# Substitutions in a minibinder against pullulanase

The target is pullulanase from Brochothrix.

Target sequence: MELLSHTMDLLFDPTGIIEGERFEFFINFTVDEDDELYEANGLELRVLIGKKDENIRLITYHIRSIAKDTQIDIALDEDEEAEILAYCSAKITEQ

Starting binder: PSEPEKIVRFLQLVEERLEEFKDENGKIILGIFREFKDEIASESETLTEALVMLVRKVYEKGKNKGLTEDDLSEKIIEMFRIWDEVQ

Here is the predicted structure of the unmutated complex.
């Protein structure tokens, strides 16, 4: 799995009810051609990250086929989830 | 648009968005929304008041039904997006 580019947004909570901060990432990524996720026109992750003090955690993610504009119901493995969390965490702390 | 018109549009869009979720958490939150939407519409004077009342009800009742903060957070964030669109 190779992460190519991203957008990141700090989500505004107008209610003040949600503890900590929420970040939304959209990440363009690719996988090996022999992976069941493989798409020639690429893939997009939507990632929801929670941050409270120094604790940054993965809340959820969704995978979308860019060409089909449809959600893919294949789960990432534990190493892939850790890689996404590390990537997003680095981008959040670079601010 | 007037605040009452914004509140009506907000609640309509929230219901439509919640109906799109197919997961069990989405179904639970939709049920809570439908139970309280009329109360929220009648008691809220501003769009932001309606959002606060809705989020409080979802948080309180969702936790009583066993949902975690993270389970609720994804759906609540969609409510924030709709609020921002309607403003």
């Amino acid at each position: 799995m190779e992460l190519l580019s991203h957008t990141m947004d700090l989500l505004f909570d107008p209610t003040g009810i949600i503890e900590g901060e929420r970040f939304e990432f959209f990440i363009n990524f690719t996988v090996d051609e022999d992976d069941e996720l493989y798409e020639a026109n690429g893939l997009e992750l939507r990632v929801l990250i929670g941050k409270k003090d120094e604790n940054i955690r993965l809340i959820t993610y969704h995978i979308r086929s860019i060409a089909k504009d449809t959600q893919i119901d294949i789960a990432l493995d534990e190493d892939e989830e850790a890689e996404i969390l590390a990537y997003c965490s680095a981008k959040i702390t670079e601010q | 648009p007037s605040e009452p018109e914004k509140i009506v549009r907000f609640l309509q869009l929230v219901e439509e968005r919640l109906e799109e979720f197919k997961d069990e958490n989405g179904k639970i939150i939709l049920g809570i929304f439908r139970e309280f939407k009329d109360e929220i519409a009648s008691e809220s004077e501003t769009l932001t008041e309606a959002l606060v009342m809705l989020v409080r009800k979802v948080y309180e009742k969702g936790k009583n039904k066993g949902l975690t903060e993270d389970d609720l957070s994804e759906k609540i964030i969609e409510m924030f997006r709709i609020w921002d669109e309607v403003q």

Every structure and outcome here is a computed prediction, with no experiment to confirm it.

## 1. V55N

Binder V55, on helix 3, rests against the target's loop residues T15 and I17. Does V55N bind better or worse than the starting design? Far worse, the prediction says. No reliable pose emerges, perhaps because a polar amide suits this greasy contact poorly.

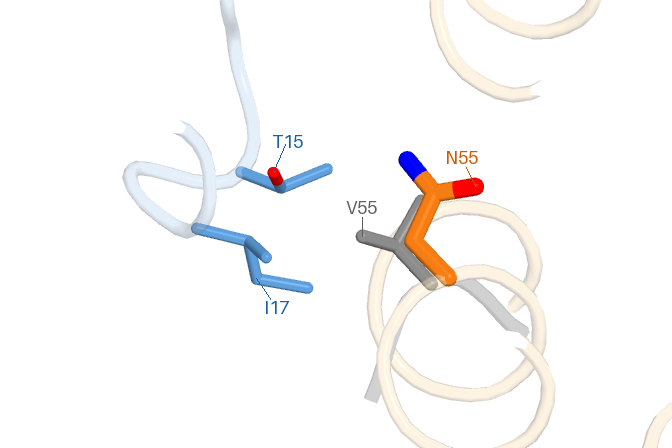
V55N, with the old side chain gray, the new one orange, and target T15 and I17 blue. In every panel, a dashed line is a polar contact in that particular model; only those that persist from model to model count as bonds in the text.

## 2. V55M

Does V55M, which keeps a hydrophobic side chain beside target T15 and I17, compromise binding? Yes, predicted binding falls. Methionine reaches both residues, but binder F80 loses touch with T15, suggesting that the longer chain disturbs nearby packing.

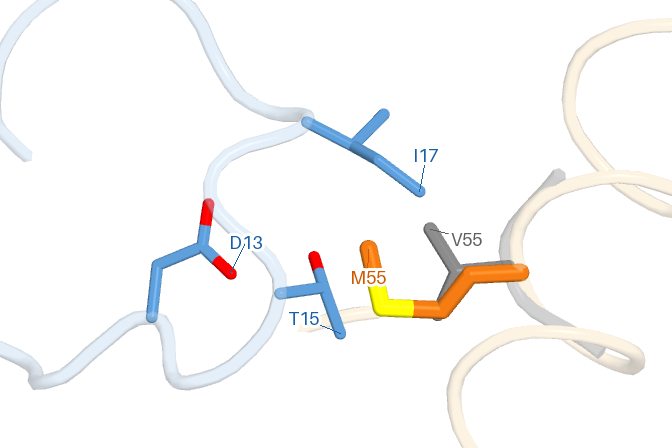
V55M beside target D13, T15 and I17.

## 3. D70P

Binder D70, on helix 4, forms a salt bridge with R57 and touches I59, both strand residues of the target. The verdict on D70P? Detrimental, as modelled. Proline keeps only the I59 contact, and binder E69 loses its hydrogen bond to the backbone of target E19. The missing charge and proline's rigidity may both contribute.

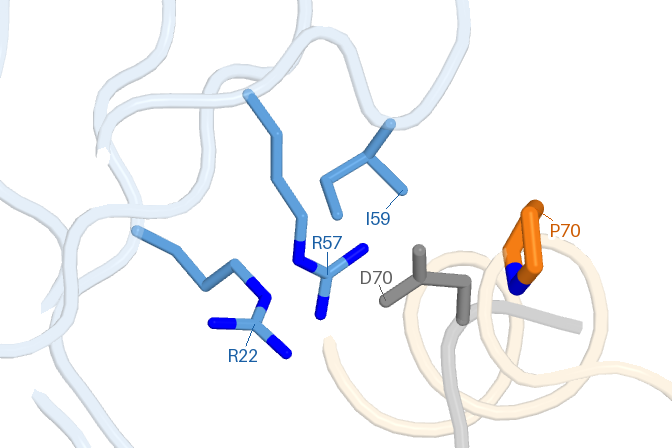
D70P with target R22, R57 and I59.

## 4. V55R

Would we regret ordering V55R, which puts a long, charged side chain where valine meets target T15 and I17? Probably: computed binding is far worse. The binder cannot be placed with confidence, plausibly because arginine is too large and too costly to bury.

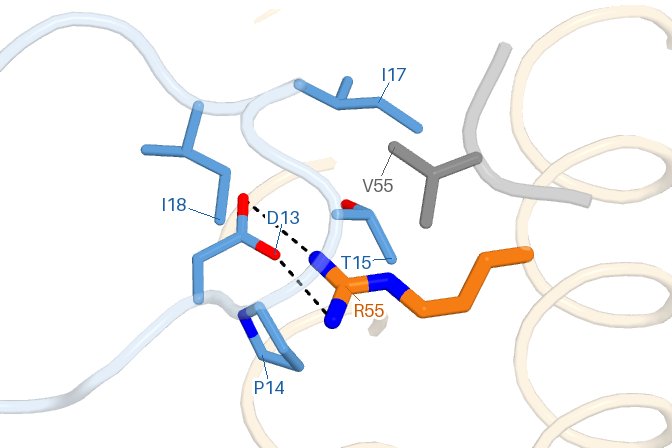
V55R near target D13, P14, T15, I17 and I18.

## 5. V55K

Is V55K, with a flexible lysine at that same contact with target T15 and I17, an improvement? No, it is a large predicted regression. Again there is no dependable pose, and the likely lesson is that this site needs something compact and nonpolar.

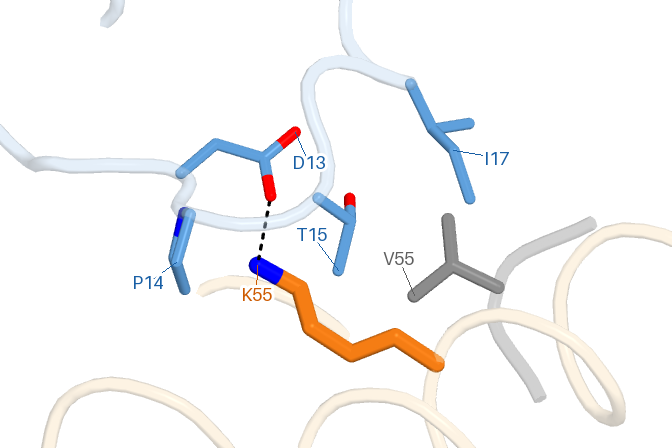
V55K near target D13, P14, T15 and I17.

## 6. F80L

Binder F80, on helix 4, lies across the target loop at D13, P14, T15 and I18. Should F80L bind better or worse than the running best? Worse; expected binding drops. Leucine reaches only D13, so the ring's breadth seems to matter.

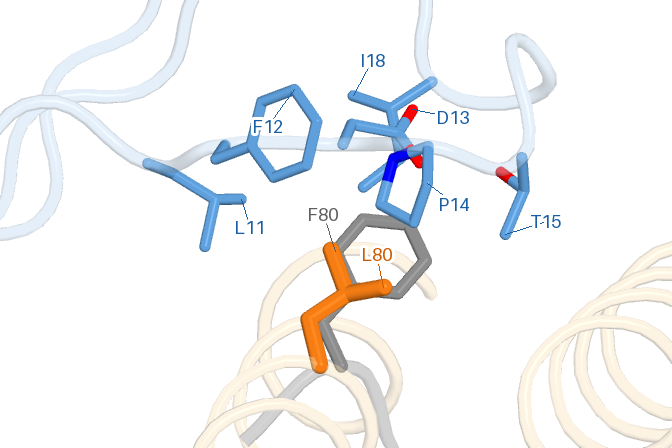
F80L with target L11 through T15, and I18.

## 7. I77V

Binder I77, on helix 4, nestles against target L11, R22 and L48. Does I77V compromise binding? No, it is predicted to match the running best, which stays in place. Valine keeps the same neighbours, which may be enough, although binder F80 loses contact with target T15.

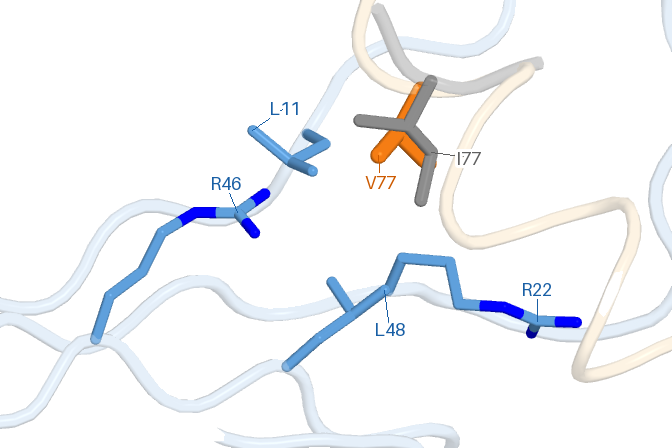
I77V among target L11, R22, R46 and L48.

## 8. I29V

Binder I29 sits on helix 2 and makes no lasting contact with the target. What should we make of I29V? It is strongly beneficial in the prediction and becomes the running best. Valine also stays off the interface, while binder S73 gains a contact with target I59. The helices may settle differently, but the contacts alone do not explain so large a gain.

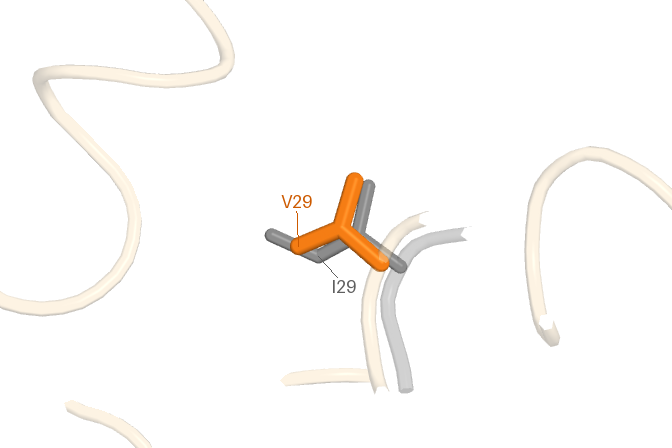
I29V, with no target residue close enough to draw.

## 9. F80G

F80G removes the ring that covers target D13, P14, T15 and I18. Is this an order we would regret? Very likely, as modelled binding falls sharply. Glycine only grazes P14, and contacts rearrange, with binder V52, R56 and Y59 each losing a contact on that loop. The ring probably anchors this side of the interface.

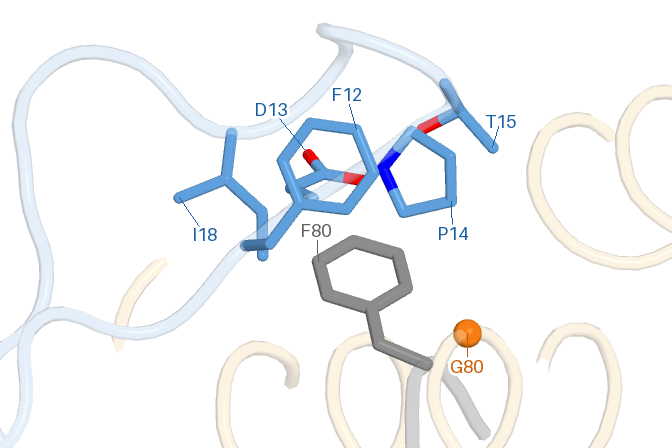
F80G opposite target F12, D13, P14, T15 and I18.

## 10. D70L

Binder D70 pairs with target R57 and leans on I59. Does D70L improve on that? No, the computed result is a large regression. Leucine touches both but cannot form the salt bridge, and binder E78 loses its own bridge to target R46. Hydrophobic contact apparently cannot replace the charge.

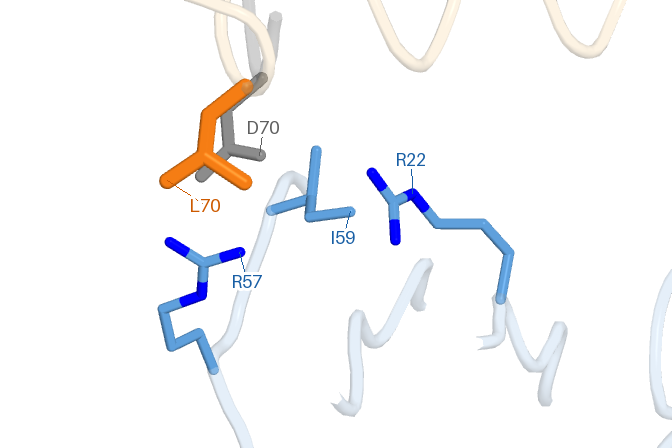
D70L beside target R22, R57 and I59.

## 11. R81A

Binder R81, on helix 4, forms a salt bridge with target E24 but also lies near the target's positive R46. Is R81A better or worse? Better: predicted binding improves, and it joins I29V in the running best. Alanine makes no stable target contact, and the bridge from binder E78 to R46 also goes. Relief from repulsion may outweigh the lost pairings.

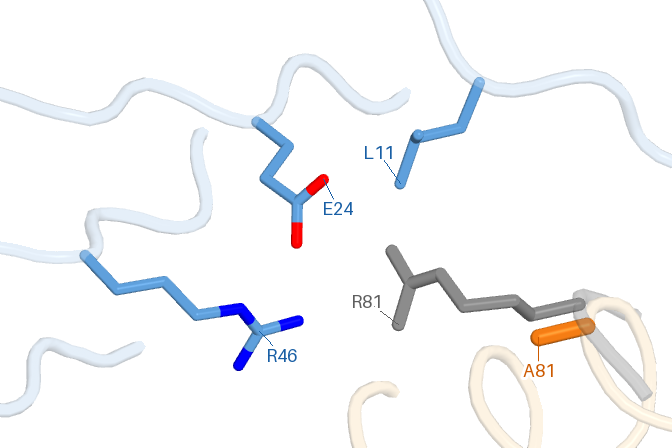
R81A near target L11, E24 and R46.

## 12. E74I

Binder E74, on helix 4, makes a salt bridge with target R46 and a hydrogen bond to target H62. Does E74I compromise binding? Yes, severely, according to the prediction. Isoleucine merely touches R46, and although binder E78 regains its bridge there, that seems a poor replacement for glutamate's polar interactions.

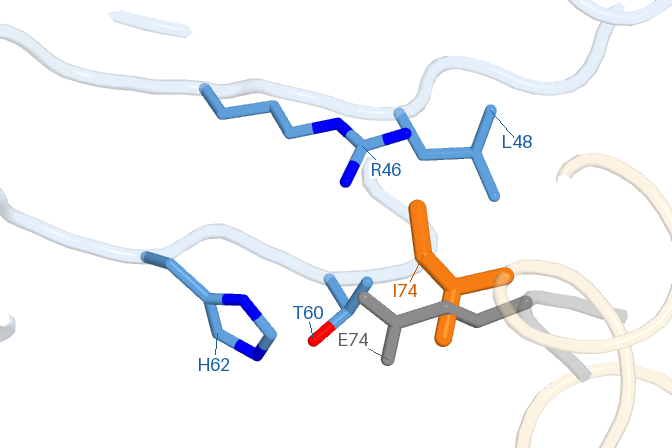
E74I with target R46, L48, T60 and H62.

## 13. I76V

Binder I76, on helix 4, just brushes target I18. The verdict on I76V? Neutral as computed, so it is not kept. Valine's contact is equally faint, which may explain the tolerance. Salt bridges appear from binder D70 and E78 to target R22 and R46, respectively, without evident benefit.

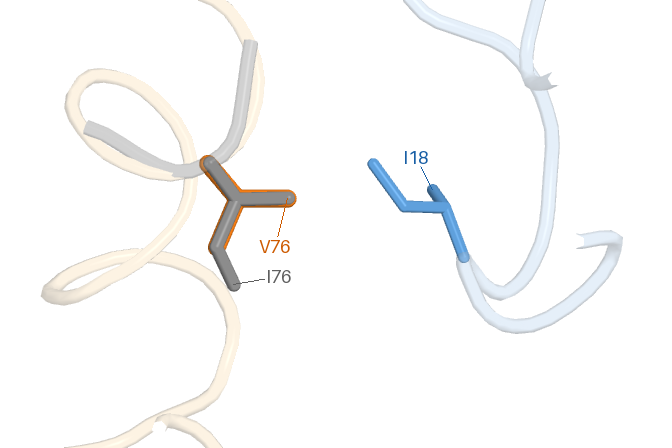
I76V next to target I18.

## 14. V52T

Binder V52, on helix 3, sits against target T15. Would V52T be a cause for regret? Not really; expected binding is about the same, and valine stays. Threonine preserves the contact, presumably because it has nearly the same shape.

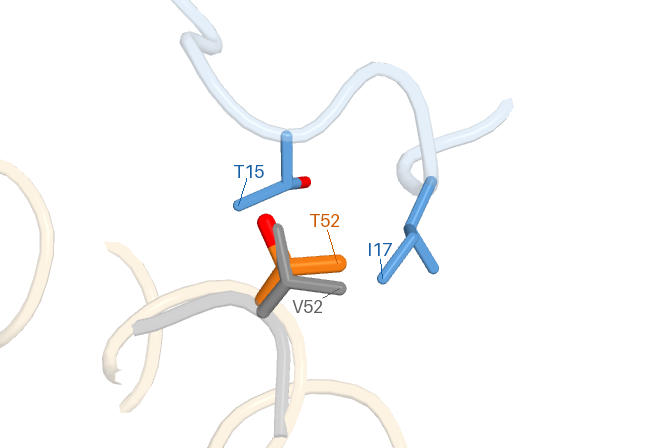
V52T beside target T15 and I17.

## 15. D70S

D70S puts a small polar residue in place of the aspartate that engages target R57 and I59. Is it an improvement? No, modelled binding is far worse. Serine has no steady partner and the pose shifts: binder L51 and V52 leave target T15, and binder V55 leaves target I17. The aspartate may help hold the whole binder in register.

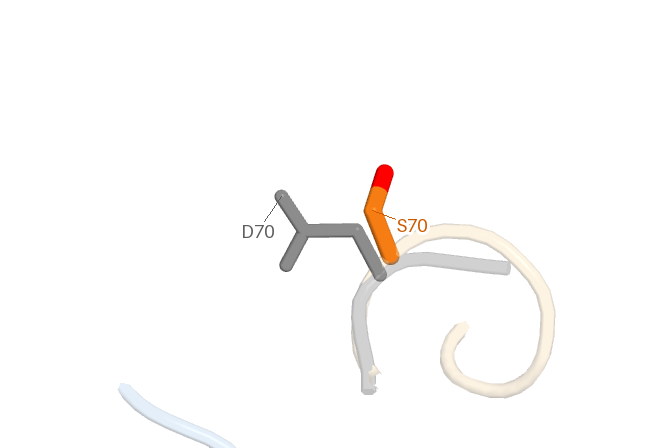
D70S, with the old binder laid onto the new pose and no target residue near enough to draw.

## 16. I77V

With I29V and R81A in place, binder I77 still meets target L11, R22 and L48. Is I77V better or worse in this setting? Neither, by prediction, and isoleucine remains. Valine again holds the same contacts, so the extra carbon looks dispensable.

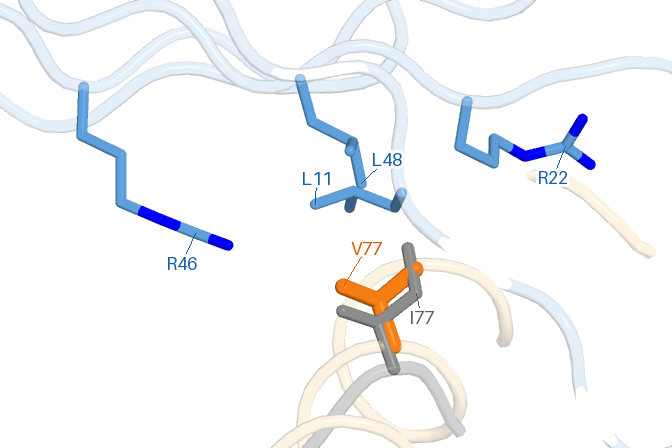
I77V surrounded by target L11, R22, R46 and L48.

## 17. Y59L

Binder Y59, on helix 3, presses against target I17 and I18. Does Y59L compromise binding? No, it is a predicted improvement and is carried forward. Leucine only skims those residues, but binder E69 now touches I18, and binder D70 gains a salt bridge to target R22. The smaller side chain may let helix 4 seat better.

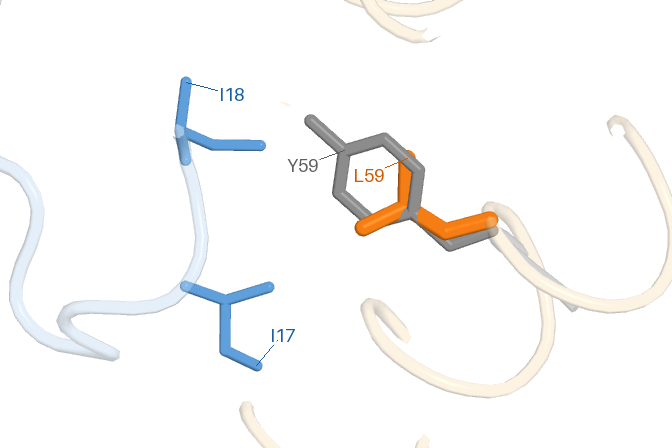
Y59L beside target I17 and I18.

## 18. V55I

In the running best, binder V55 contacts target I17. How do we judge V55I? Detrimental to computed binding. Isoleucine keeps that contact, while binder E74 loses touch with target T60. Even one added carbon may be too much here.

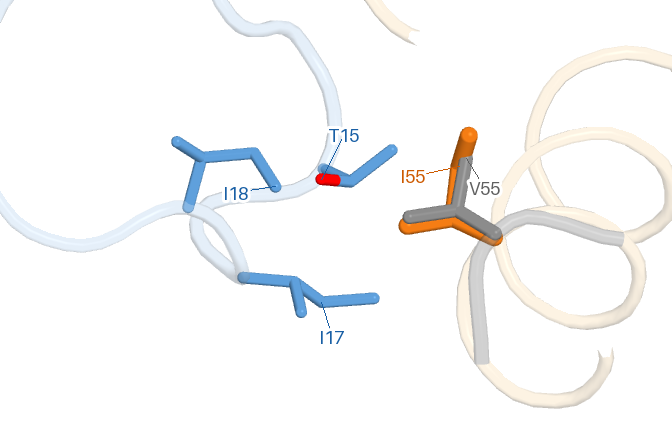
V55I near target T15, I17 and I18.

## 19. E74Q

Binder E74 bridges to target R46, lies against target T60 and H62, and hydrogen-bonds to H62. Does E74Q represent an improvement? No, it is a predicted regression. Glutamine retains everything except the salt bridge, which points to the negative charge as the missing ingredient.

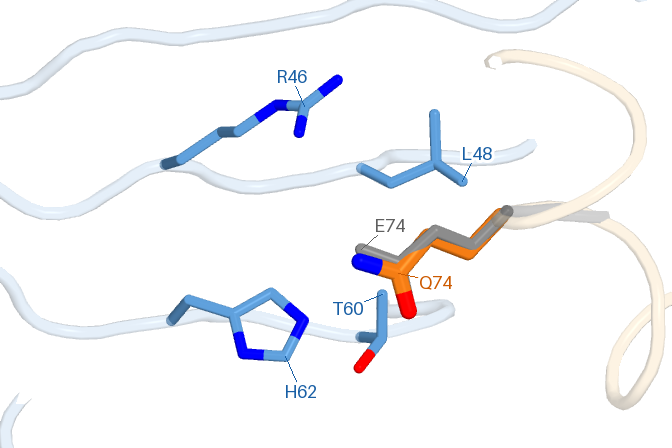
E74Q with target R46, L48, T60 and H62.

## What this target wants from a binder

The best design carries I29V+R81A+Y59L and is predicted to bind far better than the start, with a confidently modelled interface.

Final binder: PSEPEKIVRFLQLVEERLEEFKDENGKIVLGIFREFKDEIASESETLTEALVMLVRKVLEKGKNKGLTEDDLSEKIIEMFAIWDEVQ

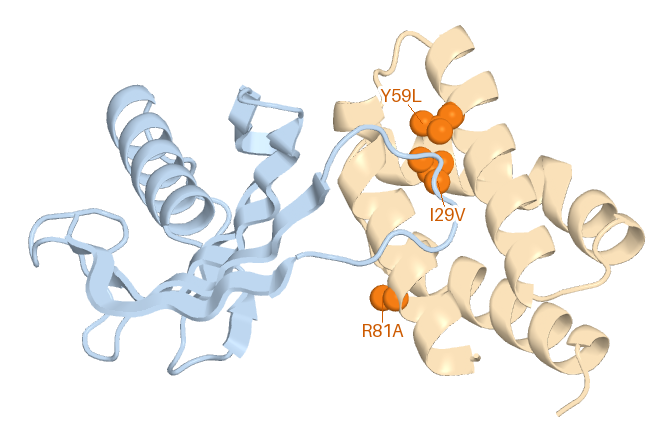
The final complex, with the target pale blue, the binder pale orange, and side chains that differ from the start as orange spheres.

Along the target loop from L11 to I18, the predictions favor closely fitted hydrophobic side chains. The binder does best with a broad aromatic ring at 80 and a compact valine at 55, supported by contacts from L51 and W83, which were not varied. Positions 52, 76 and 77 tolerate the conservative substitutions tried.

Across the target's strands, the predictions favor acidic residues facing its arginines: binder D70 against R22 and R57, and binder E74 against R46, with a hydrogen bond to target H62. Binder E69 and S73 add polar contacts to R22.

Smaller side chains are favored elsewhere on the binder: leucine at 59, alanine at 81 and, away from the interface, valine at 29. The predictions argue against adding bulk or polarity at 55, shrinking F80, neutralizing D70 or E74, and keeping an arginine at 81, close to the target's R46.